# Substitutions in a minibinder against a Spartinivicinus dehydrogenase

The target is a dehydrogenase from Spartinivicinus, possibly a single domain of it.

Target sequence: MSTTPSLEALFNQLANGIKQASSEVNQETLTNWINRCQELAECFKQGDEAAYQQGQDTVCQLINYWPQLTHLISRDLLWLLGGECLHFMPEEEIAVYQQLEELQASAEAANQSFDWQETKQLLNTQKTNSQVTTNKQFH

Starting binder: SEEDESEGEIRSRLIMMIGKLKLLRRRVRRRKRRGEESEGEEEVEEIEEEAEELLEELDEVAGEPFKKIMDLIRSTIERILELLRQ

This is the structural model for those sequences.
């Protein structure tokens, strides 16, 4: 079974993170961002393809206007939204996500289960192990 | 062209291509999950045309500093076309 996170869930997660941060810093202006994220989650729940552009704009604006909240934005969210959000991702991270998508497609073609988070973690571990292996082989 | 592209402009073009590939891959997966082979001939042709246009755009990029990401884009396009045809 595929466990790719949904954009609905990721925007609800972001909304909840901003809500928690808002109560800690007493920032009422963050209510608009919370509402935008909740609205986007509902749009993606309904399959609204137009929400991709709005989601990309919201996330990019959040990074630009509230950089101290950037840690609340998951890397999966940036990748799955795509578009301008990809400018916030280093090439090495993009390569991991591209490989993750290819492995998912192969598993689907073979009727095999696929765990998005587990596979992503394995790919990141493989890059670390490859660096360690290369260092050991270096005389 | 009239001016050499800067590294930032080249990176931006490559990022835009990756974004388009994400949309194409999503369309191919959705089509396969639905099993719309008889109704999907026009959609298959549209996906193939867009993928081939991306290959042409990729070939126009001066690619020495970006070889790794350009190789990833090319392999992704080839994989999409393979999946589209089975």
């Amino acid at each position: 079974m595929s466990t790719t996170p949904s954009l609905e869930a990721l925007f609800n997660q972001l909304a909840n993170g901003i809500k928690q941060a808002s109560s800690e810093v007493n920032q009422e202006t963050l209510t608009n961002w919370i509402n935008r994220c909740q609205e986007l989650a509902e749009c993606f729940k309904q399959g609204d393809e137009a929400a991709y552009q709005q989601g990309q704009d919201t996330v990019c604006q959040l990074i630009n206007y509230w950089p101290q909240l950037t840690h609340l934005i998951s890397r999966d969210l940036l990748w799955l939204l795509g578009g301008e959000c990809l400018h916030f991702m280093p090439e090495e991270e993009i390569a991991v996500y591209q490989q993750l998508e290819e492995l998912q497609a192969s598993a689907e073609a073979a009727n095999q289960s696929f765990d998005w988070q587990e596979t992503k973690q394995l790919l990141n571990t493989q890059k670390t192990n490859s660096q360690v292996t290369t260092n050991k082989q270096f005389h | 062209s009239e001016e050499d592209e800067s590294e930032g402009e080249i990176r931006s073009r490559l990022i835009m291509m990756i974004g388009k590939l994400k949309l194409l891959r999503r369309r191919v997966r959705r089509r396969k999950r639905r099993g719309e082979e008889s109704e999907g001939e026009e959609e298959v042709e549209e996906i193939e045309e867009e993928a081939e246009e991306l290959l042409e755009e990729l070939d126009e990029v001066a690619g020495e500093p970006f070889k790794k990401i350009m190789d990833l884009i090319r392999s992704t396009i080839e994989r999409i076309l393979e999946l589209l045809r089975q």

All structures and binding outcomes here are computed predictions, not measurements.

## Ile18Met, Arg25Ala, Arg30Tyr and Leu72Tyr

In the binder's first helix, Ile18 rests on the target's Ile94, Arg25 grazes Glu101 and Glu102, and Arg30 grazes Glu49. Leu72, in the third helix, meets the target's Ala95. Under these substitutions, predicted binding is worse than for the starting design. No reliable pose emerges, and no single change can be blamed.

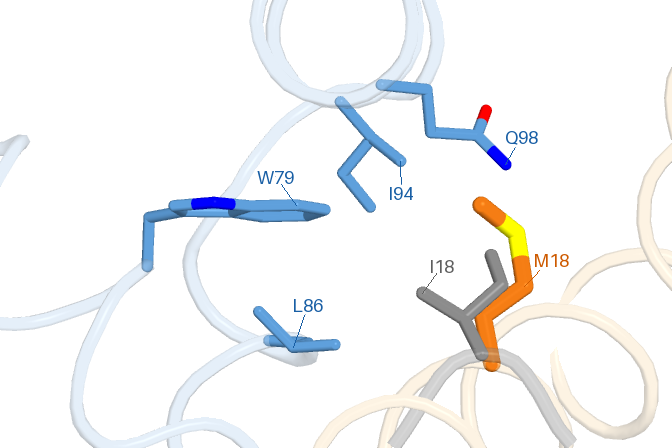
Ile18Met near the target's Trp79, Leu86, Ile94 and Gln98, with the old side chain gray, the new one orange and target residues blue. Only one of the repeated predictions is pictured each time, with dashes for its possible hydrogen bonds; a bond that most other predictions lack is treated as absent in the text.

## Ile10Leu, Gly19Ser, Leu72Val and Ser75Arg

Binder residues Ile10 and Ser75 have no lasting contact, Gly19 skims the target's Leu86, and Leu72 lies against Ala95. When modeled, this combination appears to enhance binding, and it becomes the working design.

The pose shifts: Val72 packs on the target's Gln98, Ser19 brushes Gly83 and Leu86, and Arg75 forms a salt bridge with Glu102, while Leu10 stays uninvolved. The new charge pair plausibly helps, though its share is not isolated.

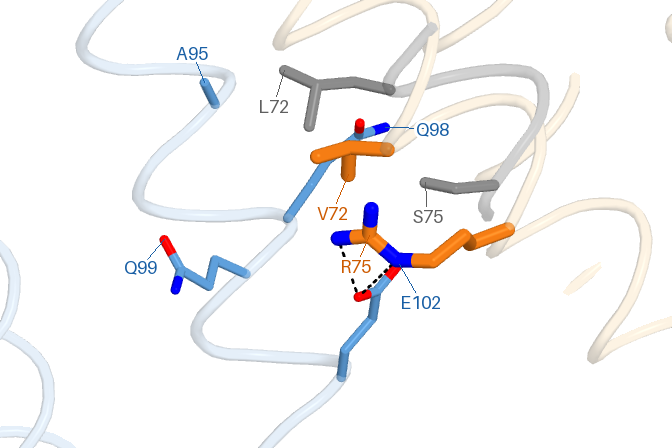
Leu72Val and Ser75Arg near the target's Ala95, Gln98, Gln99 and Glu102.

## Ile15Tyr, Ser19Gly, Arg26Phe and Arg75Ser

Ile15, in the first helix, packs against the target's Leu86 and His87. Ser19 lightly meets Gly83 and Leu86, Arg26 leans on Tyr52, and Arg75 pairs with Glu102. Carrying these substitutions, the binder is predicted to bind far worse than the working design. Its placement is uncertain; crowding by tyrosine and loss of the arginines are both possible causes.

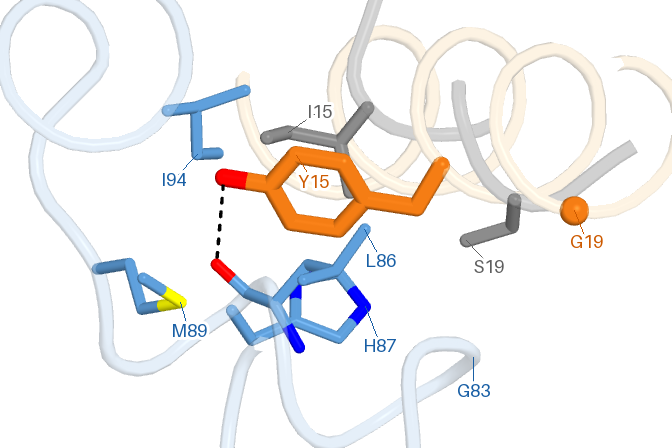
Ile15Tyr and Ser19Gly near the target's Gly83, Leu86 and His87.

## Arg11Glu

Arg11, early in the first helix, hydrogen-bonds to the backbone of the target's Met89 and forms a salt bridge with Glu91. The prediction for Arg11Glu is unfavorable.

Glu11 holds no stable contact, probably because a carboxylate can neither donate that hydrogen bond nor pair with an acid. Arg26 gains a hydrogen bond to the target's Tyr52 and Arg29 packs on Glu108, without making up the loss.

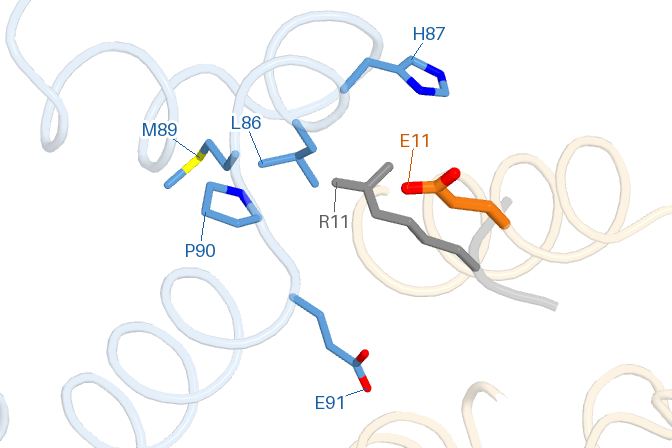
Arg11Glu near the target's Met89, Pro90 and Glu91.

## Ile15Tyr, Ile18Trp, Lys22Arg and Val72Leu

Ile15 covers the target's Leu86 and His87, Ile18 touches Trp79 and Leu86, and Val72 meets Gln98. Lys22 hydrogen-bonds to the target's Trp79 backbone and packs on Trp79 and Gly82. Under these substitutions, computed binding is far worse. The model finds no convincing pose. Every replacement is larger, so crowding is a reasonable guess.

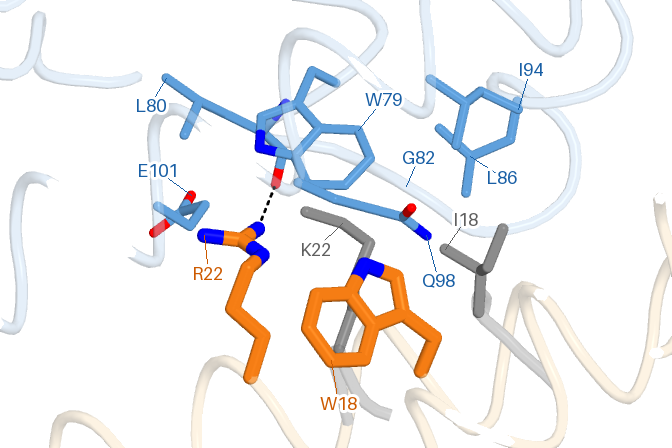
Lys22Arg and Ile18Trp near the target's Trp79, Gly82, Leu86 and Ile94.

## Ile18Leu, Arg26Ile, Lys68Arg and Thr76Ser

Ile18 sits on the target's Trp79 and Leu86, and Arg26 on Tyr52. In the third helix, Lys68 has no regular partner and Thr76 hydrogen-bonds to the target's Glu102. In the model, this set appears to impair binding.

Leu18 packs on the target's Ile94 and Gln98 instead, Ile26 keeps Tyr52, Arg68 grazes Ala95 and Gln99, and Ser76 hydrogen-bonds to Gln98 and Glu102. The added polar contacts may not offset the altered packing or the lost charge at position 26.

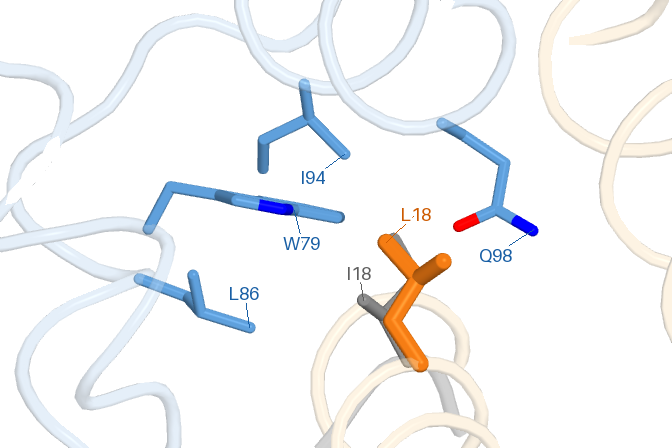
Ile18Leu near the target's Trp79, Leu86, Ile94 and Gln98.

## Arg26Phe

Arg26, late in the first helix, lies against the target's Tyr52. With phenylalanine here, the binder is predicted to bind worse than the working design. Phe26 packs on the target's Glu49 instead. That acid, Arg26's salt-bridge partner in the starting design, likely prefers a positive neighbor to a neutral ring.

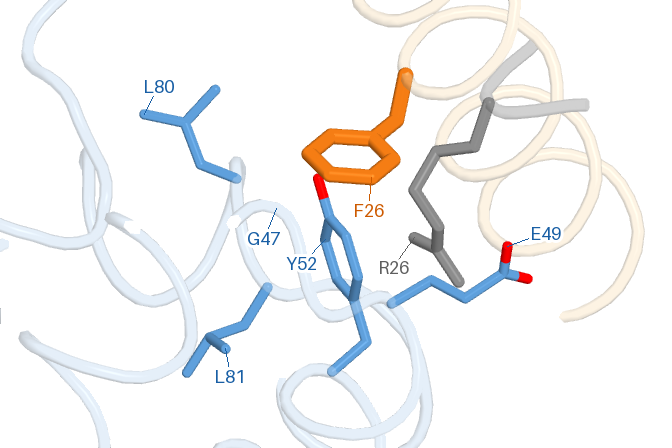
Arg26Phe near the target's Glu49 and Tyr52.

## Arg11Leu

This substitution puts a hydrocarbon where Arg11 engages the target's Met89 backbone and Glu91. The computed effect is strongly unfavorable, with no dependable pose. Leucine brings no repelling charge yet fares worse than glutamate, suggesting that losing arginine's polar bonds is costly in itself.

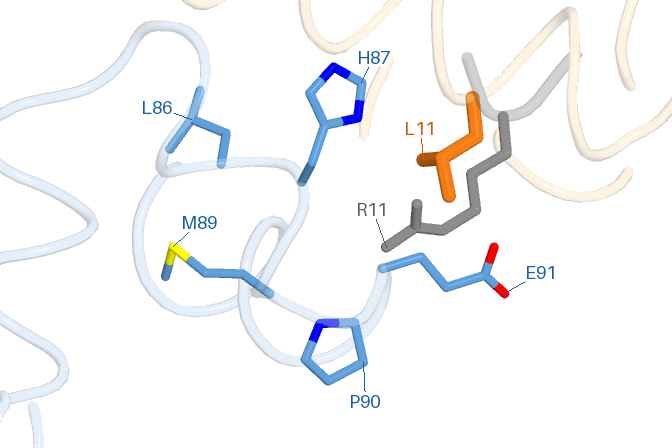
Arg11Leu near the target's Met89, Pro90 and Glu91.

## Arg25Leu

Arg25, in the first helix, packs on the target's Glu101 and forms a salt bridge with it. Under Arg25Leu, predicted binding is essentially unaffected, and the working design keeps arginine. Leu25 only grazes Glu101, while Val72 picks up the target's Ala95. The salt bridge may be worth little, as is common where water competes for the charges.

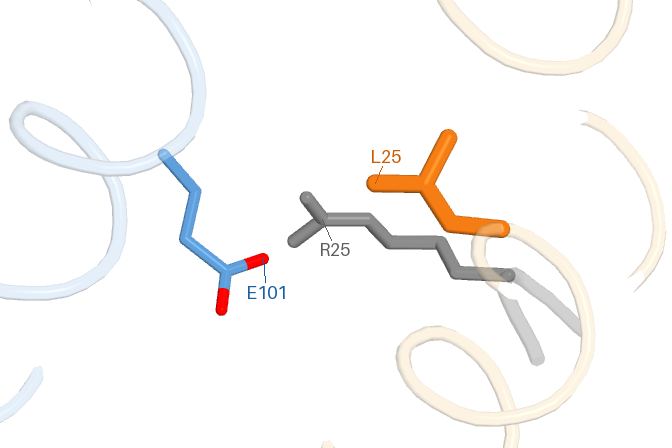
Arg25Leu near the target's Glu101.

## Ser19Asp

Ser19, midway along the first helix, makes glancing contact with the target's Gly83 and Leu86. Modeled with aspartate, binding appears about the same, so serine stays.

Asp19 hydrogen-bonds to the Gly83 backbone and packs on Leu86. The binder's Arg79 gains contact with the target's Glu102, but Ile18 loses Leu86, and these changes may cancel.

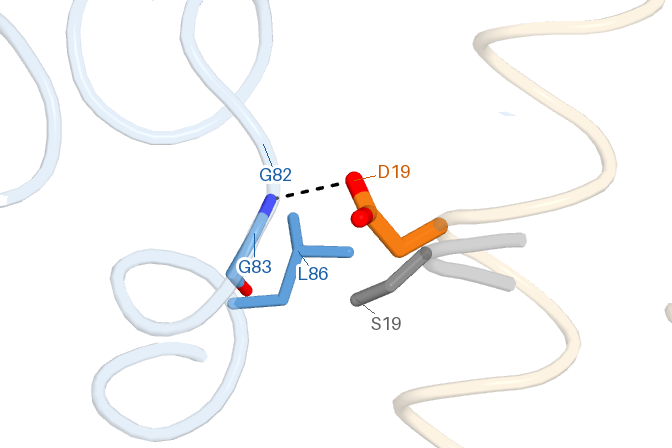
Ser19Asp near the target's Gly82, Gly83 and Leu86.

## Ile15Trp, Lys22Leu, Ile69Ser and Ile73Asn

Ile15 contacts the target's Leu86 and His87, and Lys22 binds the Trp79 backbone beside Gly82. In the third helix, Ile69 packs on the target's Glu91 and Ile94, while Ile73 has no steady partner. Carrying these substitutions, the binder is severely impaired in predicted binding.

It has no trustworthy pose. Added bulk, a lost hydrogen-bond donor and polar replacements for hydrophobic residues could each contribute.

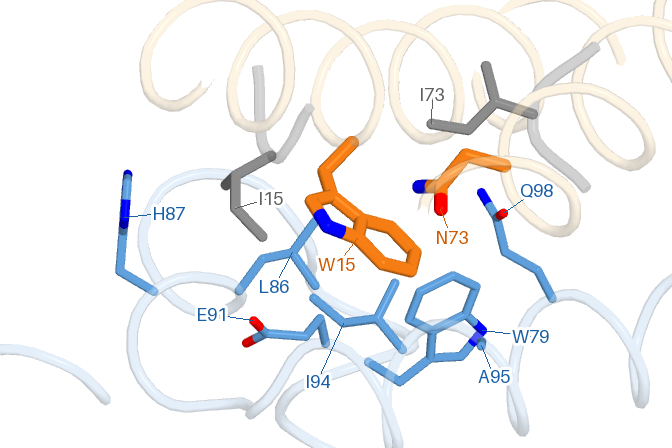
Ile15Trp and Ile73Asn, with the variant laid onto the earlier design's pose, near the target's Trp79, Leu86, His87 and Ile94.

## Arg11Lys, Ile18Tyr, Arg25His and Ile73Asn

Arg11 binds the target's Met89 and Glu91, Ile18 meets Trp79 and Leu86, and Arg25 pairs with Glu101; Ile73 lacks a consistent contact. The prediction for this group is very unfavorable. With the pose unresolved and several changes at once, whether lysine alone could replace Arg11 remains open.

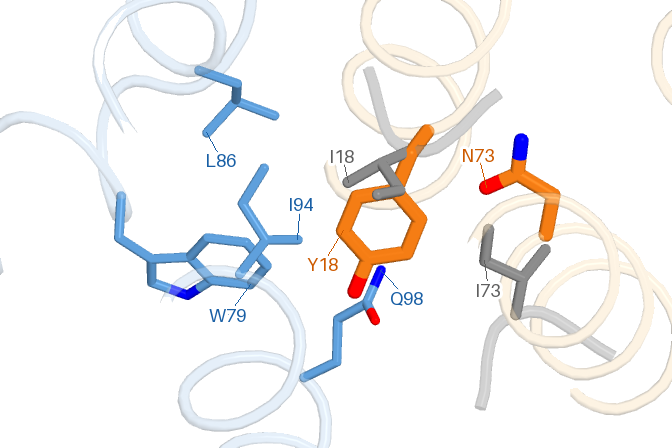
Ile18Tyr and Ile73Asn near the target's Trp79, Leu86, Ile94 and Gln98.

## Arg26Tyr

A ring bearing a hydroxyl replaces Arg26 where it rests on the target's Tyr52. Under Arg26Tyr, modeled binding is worse. Like phenylalanine, Tyr26 packs on the target's Glu49, and Thr76 gains a hydrogen bond to Gln98. A hydroxyl seems no replacement for positive charge here.

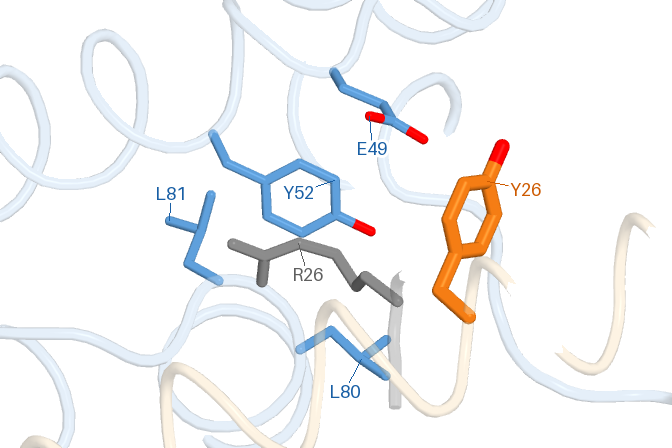
Arg26Tyr near the target's Glu49 and Tyr52.

## Ile69Leu

Ile69, in the third helix, packs on the target's Glu91 and Ile94. Modeled as leucine, it appears to enhance binding greatly, and this variant becomes the working design.

Leu69 keeps both partners, while its neighbors gain contacts: Pro65 with the target's Glu91, Lys68 with Glu92 and Val72 with Ile94. Leucine has the same size but branches farther from the backbone, which probably lets this helix seat more closely.

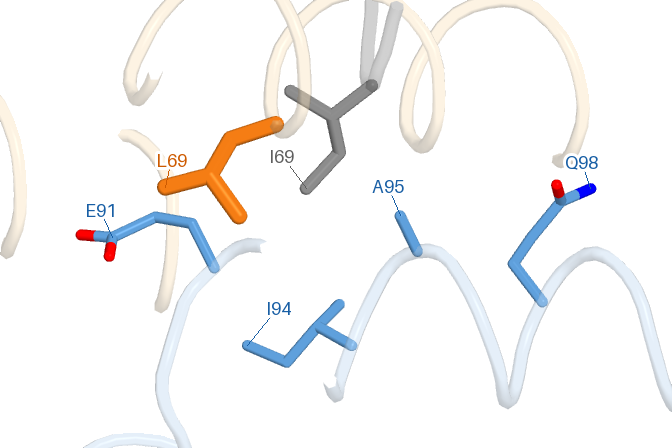
Ile69Leu near the target's Glu91, Ile94, Ala95 and Gln98.

## Glu2Ala

Glu2 lies in the binder's N-terminal loop, without a persistent target contact. Carrying Glu2Ala, the binder is about unchanged in predicted binding, and the substitution is not kept. Ala2 is equally uninvolved, consistent with a position outside the interface.

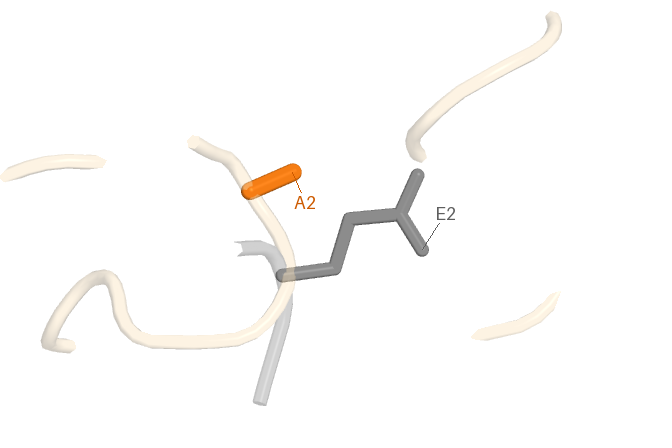
Glu2Ala, with no target residue close enough to draw.

## Glu64Tyr

Glu64, near the start of the third helix, just reaches the target's Thr134. The computed effect of tyrosine here is strongly unfavorable.

Tyr64 finds no steady partner, and both Arg11 and Pro65 lose the target's Glu91, salt bridge included. The damage looks indirect, and Glu64's own faint contact does not explain its size.

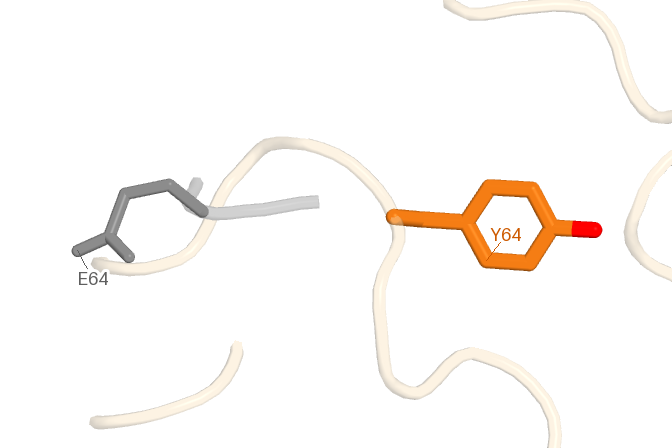
Glu64Tyr, with the old binder laid onto the new pose and no target residue close enough to draw.

## Ile18Val

Ile18 now packs on the target's Leu86, and valine shortens it by a carbon. Under Ile18Val, predicted binding is worse.

Val18 touches the target's Trp79 and Leu86, and Arg25 gains packing on Glu101. However, Arg11 and Pro65 stop packing on Glu91, and Ser19 on Gly83. The smaller side chain may subtly change how the binder sits.

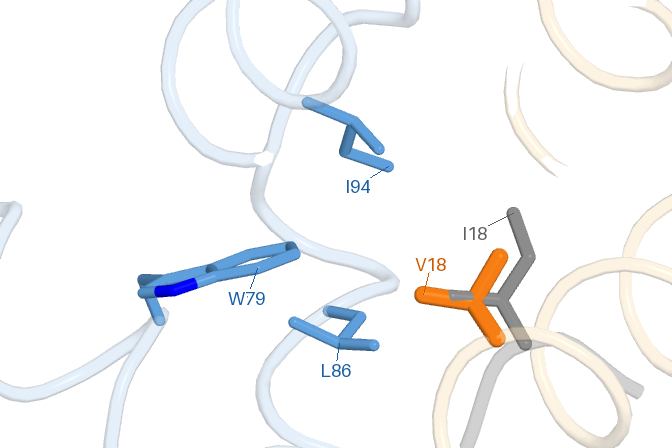
Ile18Val near the target's Trp79, Leu86 and Ile94.

## Arg26Ile

In the working design, Arg26 forms a salt bridge with the target's Glu49 and packs on Tyr52. Modeled alone, Arg26Ile appears to impair binding. Ile26 retains Tyr52 but loses the salt bridge, again suggesting that packing without charge is insufficient.

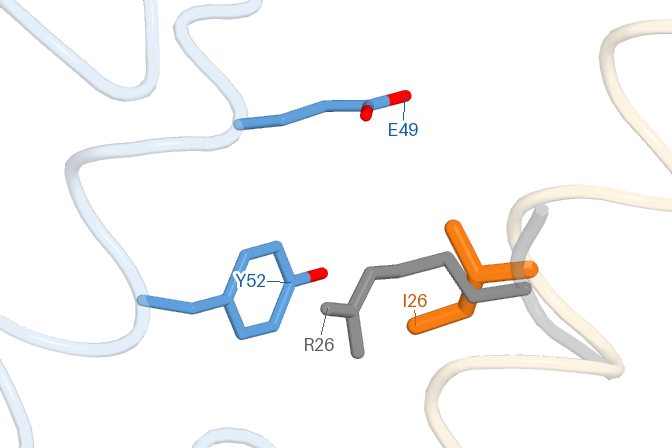
Arg26Ile near the target's Glu49 and Tyr52.

## The final design and the target's preferences

The best design carries Ile10Leu, Gly19Ser, Ile69Leu, Leu72Val and Ser75Arg. It is predicted to bind far better than the starting design, with a confidently modeled interface.

Final binder: SEEDESEGELRSRLIMMISKLKLLRRRVRRRKRRGEESEGEEEVEEIEEEAEELLEELDEVAGEPFKKLMDVIRRTIERILELLRQ

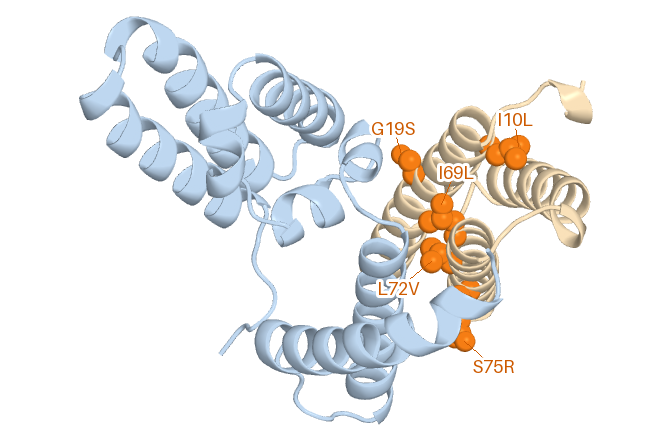
The final complex, with the target pale blue, the binder pale orange and side chains that differ from the start as orange spheres.

The predictions favor medium-sized aliphatic side chains at the center of the interface: Ile15 and Ile18 on the target's Leu86, and Leu69 and Val72 around its Ile94. Shape matters, since leucine outperforms isoleucine at 69 and valine falls short at 18. Every variant with an aromatic at binder position 15, 18 or 72 fares worse, though all carry other changes.

Around this center, the predictions favor positive residues facing the target's acids. The best supported are Arg11, at the target's Met89 backbone and Glu91, and Arg26, at its Glu49 and Tyr52. Arg29, Arg30 and Arg75 pair with the target's Glu108, Glu49 and Glu102, respectively, and Lys22 bonds to its Trp79 backbone, but none of these is tested alone. Binder position 19 accepts a small polar residue, serine or aspartate, beside the target's Gly83, and positions 2 and 25 tolerate alanine and leucine, respectively.

The predictions argue against removing the charge at binder positions 11 or 26, placing tyrosine at 64, or otherwise loosening the contacts around the target's Glu91.